Variants of a nanobody against a Gordonia DUF222 protein

The target was a DUF222 domain-containing protein from Gordonia: MTGLAQRQEDLVRALVTGAPLPAGFDPTRLRAVEDALLRKRSGEVARHLPLLCAELGERRFTELFCAWARGRERGGSCADAGAFAAHLCADVAQGHA

The starting nanobody, numbered sequentially and not by an antibody scheme, was: EVQLLESGGGEVQPGGSLRLSCAASGFTVSTNWMSWYRQAPGKQREWVSTIIVGVGPVYAESVKGRFTISRDNAKNTLYLQMSSLRAEDTAVYYCAKIRILGASSPGGGSAYWGQGTLVTVKP

The two are predicted to dock like this:
């Protein structure tokens, strides 16, 4: 492998396993990439929950989805919509604190 | 006025089946998120299943494959078909009309609750 290819593999390993980031990677840039991917996932999921998205608004829907989805393996957008909705329904049971 | 009236609870042996009913009035079941929740003695209320408007049924992992939520729009009635019942399914089961308000508040939504119906799975 080239040095660049090895650095890319080290980055993927760190993200998947929680290992320390390789030297030279900026944690702020990685968070921005993660956030962008989560927002893209949110848009795909919102198409399966259009009435909920309309009621909450796109901004609020995206905030709720991204908070729930961070650190979770993605499924298909339909499966993620079901799991996200299940999470929201479970939260109703807990009430407020 | 919103009213929810559960029925169909009772005693059953492990592995048995029961069907719960929830007669709704004051609103239309088919245009709302309709749910079942349960509360075992000394435990917090737990979500069981919801029919999501435009999507269909979703289930808690602990009941998936054993419970089926359904509705009869002509009777404005929600059902929960429970099968392969276990001792840990013993609880008061509540019908609910729910609305999702947002995750920044604990609880994330609001609900109108029925009175509940007791399901006891004998050891």
């Amino acid at each position: 492998m080239t040095g660049l290819a090895q650095r890319q593999e080290d980055l993927v390993r760190a993200l998947v396993t929680g290992a320390p980031l390789p030297a030279g990677f900026d944690p702020t840039r990685l968070r921005a990439v993660e956030d962008a991917l989560l927002r893209k996932r949110s848009g795909e999921v919102a198409r399966h929950l259009p009435l909920l998205c309309a009621e909450l608004g796109e901004r609020r829907f995206t905030e709720l989805f991204c908070a729930w989805a961070r650190g979770r393996e993605r499924g298909g957008s339909c499966a993620d919509a079901g799991a996200f909705a299940a999470h929201l329904c479970a939260d109703v049971a807990q009430g407020h604190a | 006025e919103v009213q929810l009236l559960e029925s169909g609870g009772g005693e059953v042996q492990p592995g048995g089946s029961l069907r719960l009913s929830c007669a709704a009035s004051g609103f239309t079941v088919s245009t709302n998120w309709m749910s079942w929740y349960r509360q075992a003695p000394g435990k917090q209320r737990e979500w069981v299943s919801t029919i999501i408007v435009g999507v269909g049924p979703v289930y808690a992992e602990s009941v998936k494959g054993r419970f089926t939520i359904s509705r009869d729009n002509a009777k404005n009635t929600l059902y929960l078909q429970m099968s392969s019942l276990r001792a840990e399914d013993t609880a008061v089961y509540y019908c609910a009309k729910i609305r999702i308000l947002g995750a920044s508040s604990p609880g994330g939504g609001s609900a109108y609750w029925g009175q509940g119906t007791l399901v006891t799975v004998k050891p």

Every structure and binding outcome here came from prediction, and none was measured.

The first round paired two mutations in the binder's CDR3, Ile100→Met and Gly108→Val. Ile100 had rested against the target's Leu52 and Leu88, while Gly108 had only grazed its Asp91. Applied together, the mutations were predicted to benefit binding, and the variant became the best design so far. Met100 kept both leucines and reached the target's Glu55, and Val108 settled against its Leu88 and Asp91. The binder's Trp113 also met the target's Val92, although the binder's Arg99 lost its salt bridge to Glu55. The added nonpolar contact probably outweighed that loss, but neither mutation can be credited alone.

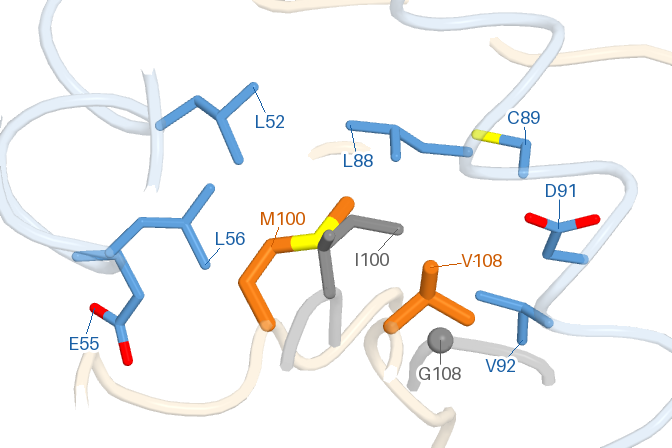
Ile100→Met and Gly108→Val, with old side chains in gray, new ones in orange, and target residues including Leu52, Glu55, Leu88 and Asp91 in blue. These views use one predicted model apiece and draw its polar contacts as dashes; some don't hold up in repeat predictions, and the text doesn't count them.

Next came Gly102→Asn, at a CDR3 glycine that had brushed the target's Glu55 and Leu56. The complex was predicted to hold together about as tightly as with the best design so far, so glycine stayed. The asparagine found no lasting partner, which may be why it added nothing.

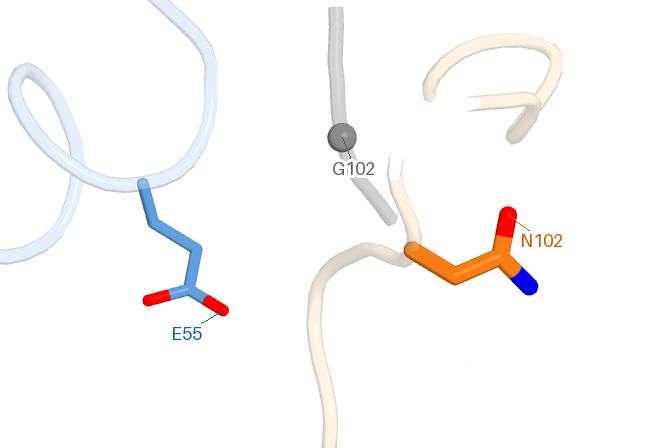
Gly102→Asn beside the target's Glu55.

Further along the loop, Ser105→Asp replaced a serine in faint contact with the target's Arg60. The predicted affinity seemed about the same, and the mutation was left behind. You might expect a salt bridge to the arginine, but Asp105 held no steady contact. Elsewhere the binder's Leu101 picked up the target's Leu52 and Leu88 while its Met100 let go of Leu52, perhaps an even trade.

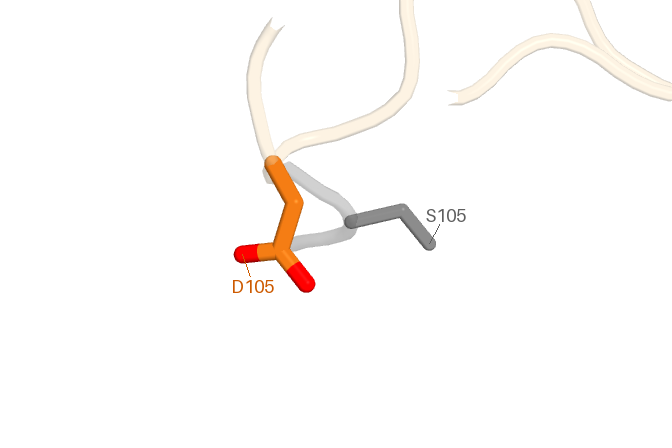
Ser105→Asp, with the old binder laid onto the new pose and no target residue near enough to draw.

In CDR2, Gly54→Ser changed a residue that had skimmed the target's His48. In the modelled complex, this variant bound about as favorably as the best design so far and was not kept. The serine made a hydrogen bond to the backbone of His48, but the binder's Ile52 and Val53 came away from the target's Ala85 and Leu51, possibly cancelling the gain.

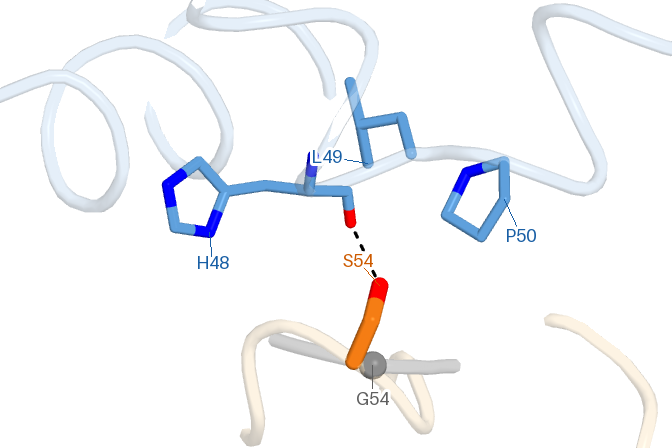
Gly54→Ser with the target's His48, Leu49 and Pro50.

The fifth round combined Ile52→Phe in CDR2 with Gly107→Glu in CDR3. Ile52 had leaned on the target's Ala85, and the backbone of Gly107 had hydrogen-bonded to its Arg60. The prediction was a regression from the best design so far, and the pair was dropped. Both new residues preserved those contacts, yet the binder's Tyr37 and Trp113 lost their packing against the target's Val92. The bulkier ring may have shifted the binder, or glutamate may have constrained the loop, and this round could not separate the two.

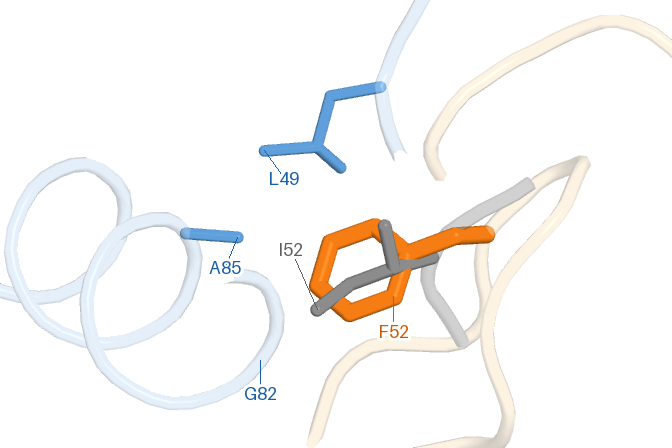
Ile52→Phe with the target's Leu49, Gly82 and Ala85.

Ser110→Asp then altered a CDR3 residue lying at the fringe of the target's Val92 and His96. On this binder, the mutation was predicted to be neutral, and serine remained. Asp110 only grazed Val92, so its charge apparently had little to act on. The binder's Val53 and Met100 lost touch with the target's Leu51 and Glu55, respectively, at no evident cost.

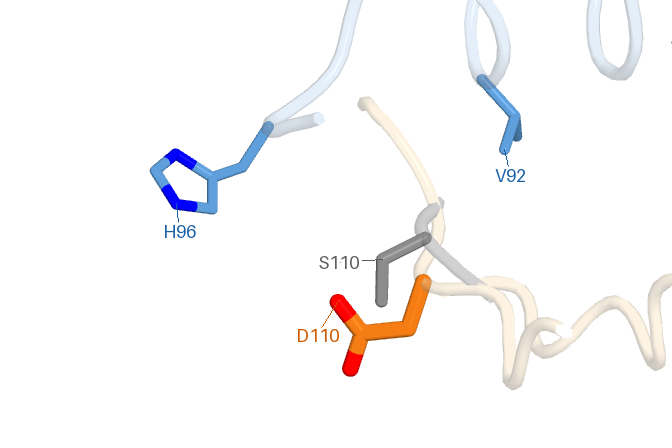
Ser110→Asp near the target's Val92 and His96.

Back in CDR2, Thr50→Trp replaced a threonine seated against the target's Cys89. This complex was predicted to bind far less tightly than the best design so far, and the mutation was discarded. The binder could no longer be placed on the target with confidence, so there were no new contacts to read. Most likely, a space that suited threonine against a helix could not take tryptophan's large double ring.

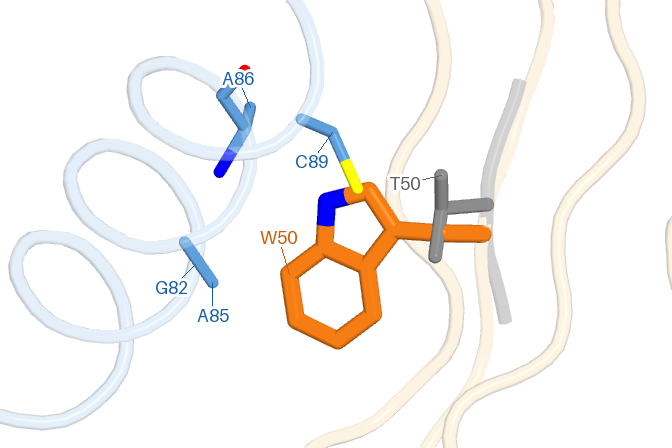
Thr50→Trp with the target's Gly82, Ala85, Ala86 and Cys89.

The eighth round made Ile52→Val, at the binder position facing the target's Ala85. The computed affinity appeared higher, and this variant became the best design so far. Val52 still sat against Ala85, and the binder's Trp47 lost contact with the target's Ala90, so the contacts did not explain the gain. A smaller side chain may simply have fitted more easily, which would agree with the earlier setback for the pair containing phenylalanine.

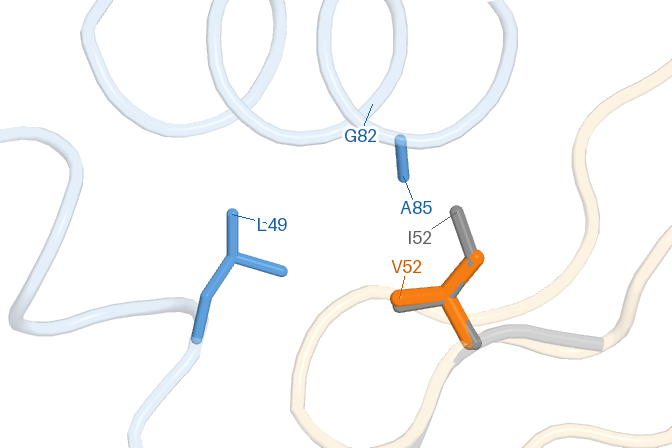
Ile52→Val with the target's Leu49, Gly82 and Ala85.

Gly109→Leu followed in CDR3, where glycine had made only glancing contact with the target's Val92, His96 and Ala97. In the model, the variant bound more favorably and took over as the best design so far. Leu109 nestled against the target's Leu88, Cys89 and Val92. The binder's Trp47 regained the target's Ala90, and the backbones of binder residues Ala103 and Ser105 formed hydrogen bonds to the target's Arg60. Leucine probably covered a hydrophobic patch that glycine had left open, and it may also have steadied the loop.

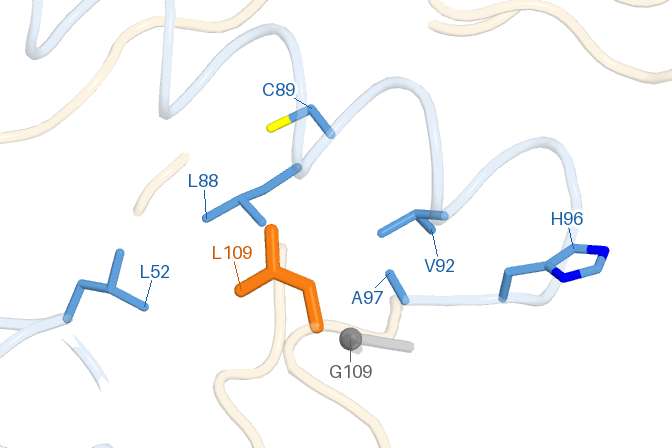
Gly109→Leu among target residues including Leu88, Cys89 and Val92.

The tenth round joined Val53→Pro in CDR2 with Ser110→Asp in CDR3. Val53 had lain against the target's Leu51, and Ser110 had just reached its Val92. The predicted verdict was no real change from the best design so far, and neither mutation was retained. Pro53 left Leu51 and only brushed the target's His48, while Asp110 stayed marginal. The binder's Val58 gained the target's Ala86 as its Val52 and Val55 lost the target's Ala85 and Ala81, suggesting that contact was merely redistributed.

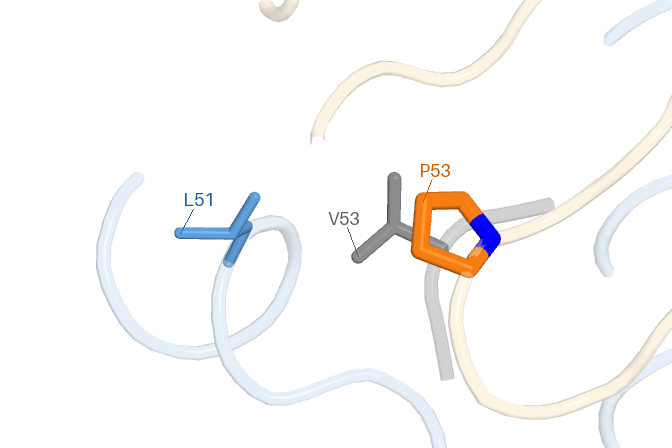
Val53→Pro beside the target's Leu51.

Val53→Thr put a polar residue of similar shape in place of that same valine on the target's Leu51. This mutation was predicted to be neutral for binding and was set aside. Thr53 made only light contact with the target's His48, and again the binder's Val58 gained Ala86 while its Val55 lost Ala81. The valine's contact with Leu51 seemed dispensable.

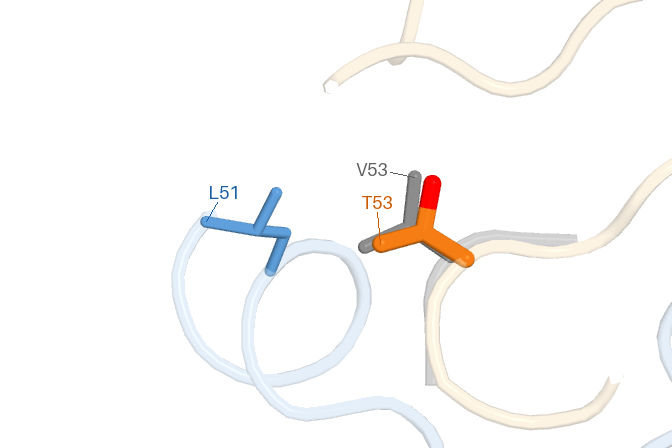
Val53→Thr beside the target's Leu51.

Then Val53→Pro was tried alone, once more removing the valine that met the target's Leu51. The modelled complex was about as tight as that of the best design so far, so valine stayed. The contacts shifted as they had in the paired round, except that the binder's Val55 also found the target's Cys78. This made it unlikely that Ser110→Asp had masked a large effect of proline.

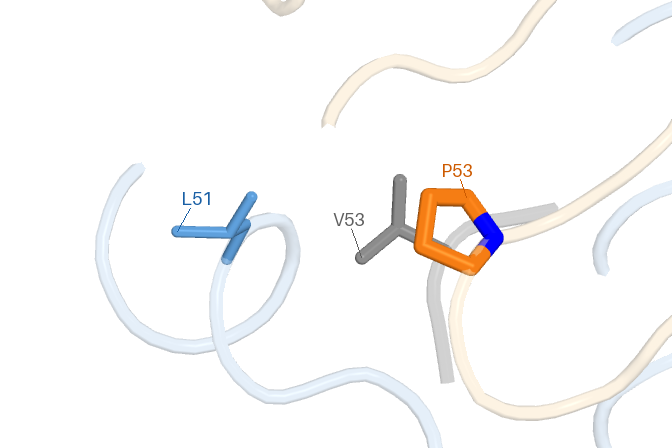
Val53→Pro as a single mutation, with the target's Leu51.

In CDR3, Gly107→Tyr replaced the glycine whose backbone bonded to the target's Arg60. The expected affinity looked much the same, and tyrosine was not adopted. Its ring lay against the target's His96, but binder positions 106 and 107 gave up their backbone bonds to Arg60. New packing plausibly offset lost hydrogen bonding.

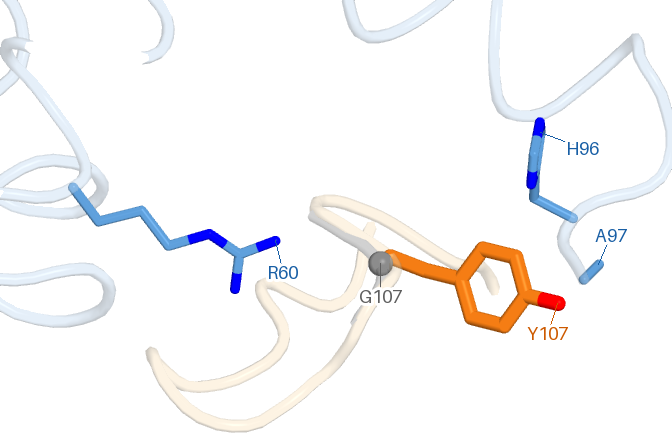
Gly107→Tyr with the target's Arg60, His96 and Ala97.

Ser105→Lys changed another CDR3 residue whose backbone by now bonded to the target's Arg60. In the computed complex, the variant bound about as favorably as the best design so far, which stood. Lys105 had no stable partner, and the backbone bonds from binder positions 103, 105 and 106 to Arg60 disappeared. Those bonds evidently mattered less than the structure might suggest.

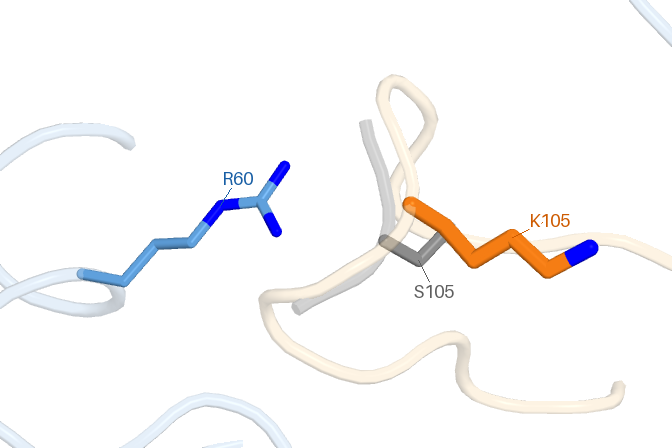
Ser105→Lys near the target's Arg60.

Leu101→His exchanged a CDR3 leucine that had lightly touched the target's Glu55 and Leu56. The prediction came back essentially unchanged from the best design so far, and leucine was kept. His101 skimmed the same residues and the target's Arg60, so the position was probably too peripheral for this change in polarity to matter.

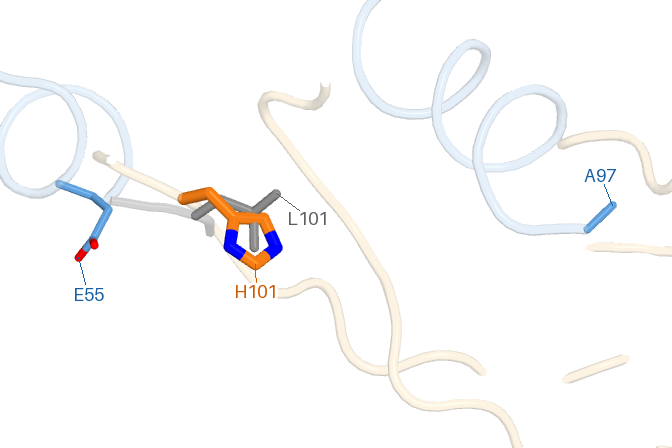
Leu101→His with the target's Glu55 and Ala97.

Ala103→Val enlarged a CDR3 residue that had offered its backbone to the target's Arg60. Applied to this binder, it was predicted to be neutral and was not carried forward. Val103 rested on the target's Leu56 and no longer made the hydrogen bond, apparently a balanced exchange.

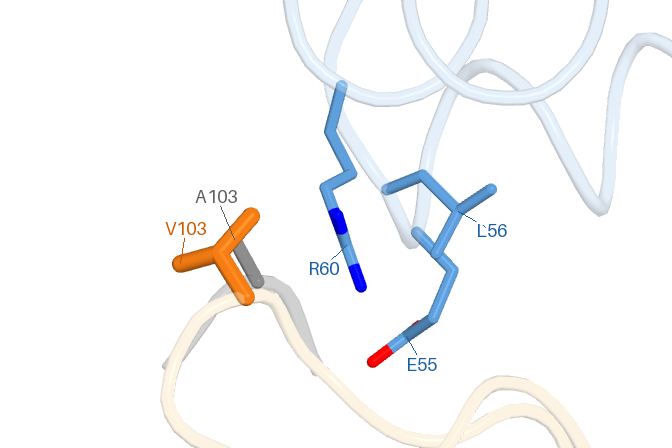
Ala103→Val with the target's Glu55, Leu56 and Arg60.

The best design overall came from the ninth round and carried Ile52→Val, Ile100→Met, Gly108→Val and Gly109→Leu. It was predicted to bind far better than the start, with a confidently modelled interface, and its sequence was: EVQLLESGGGEVQPGGSLRLSCAASGFTVSTNWMSWYRQAPGKQREWVSTIVVGVGPVYAESVKGRFTISRDNAKNTLYLQMSSLRAEDTAVYYCAKIRMLGASSPGVLSAYWGQGTLVTVKP

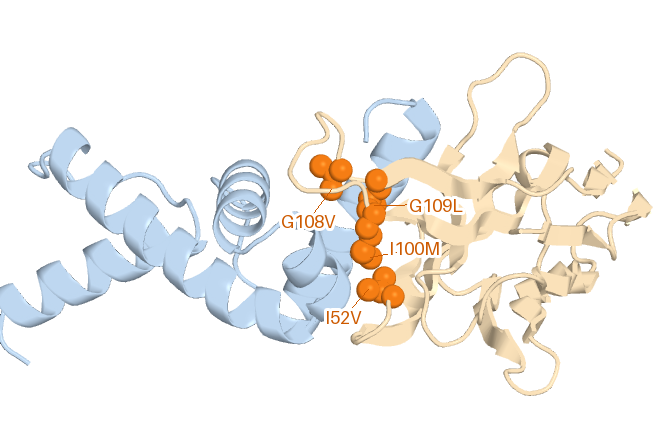
The whole final complex, with the target in pale blue, the binder in pale orange, and the side chains that differ from the start as orange spheres.

So what did this target want from a binder? The predictions favored hydrophobic cover for its helices, especially around Leu52, Leu88, Cys89 and Val92. In the binder's CDR3, that meant leucine at 109, together with methionine at 100 and valine at 108, which were tested only as a pair. In the final model, Met100 lay on the target's Leu51, Leu52 and Glu55, and Val108 on its Leu56, Leu64 and Leu88. The binder's aromatic Trp33, Tyr37, Trp47 and Trp113, never varied, covered the target's helix from Ala85 to Ala93, with Tyr37 hydrogen-bonded to the backbone of Cys89.

Where CDR2 met that helix, the predictions favored compact side chains, threonine at 50 and valine at 52. They argued against large rings there, strongly at 50 and tentatively at 52. Binder position 53 tolerated both replacements tried, while polar or charged residues at the margins brought no predicted gain, and the CDR3 backbone could give up some of its bonds to the target's Arg60 at little apparent cost. The favored design filled the open nonpolar surface under CDR3 without crowding the close fit under CDR2.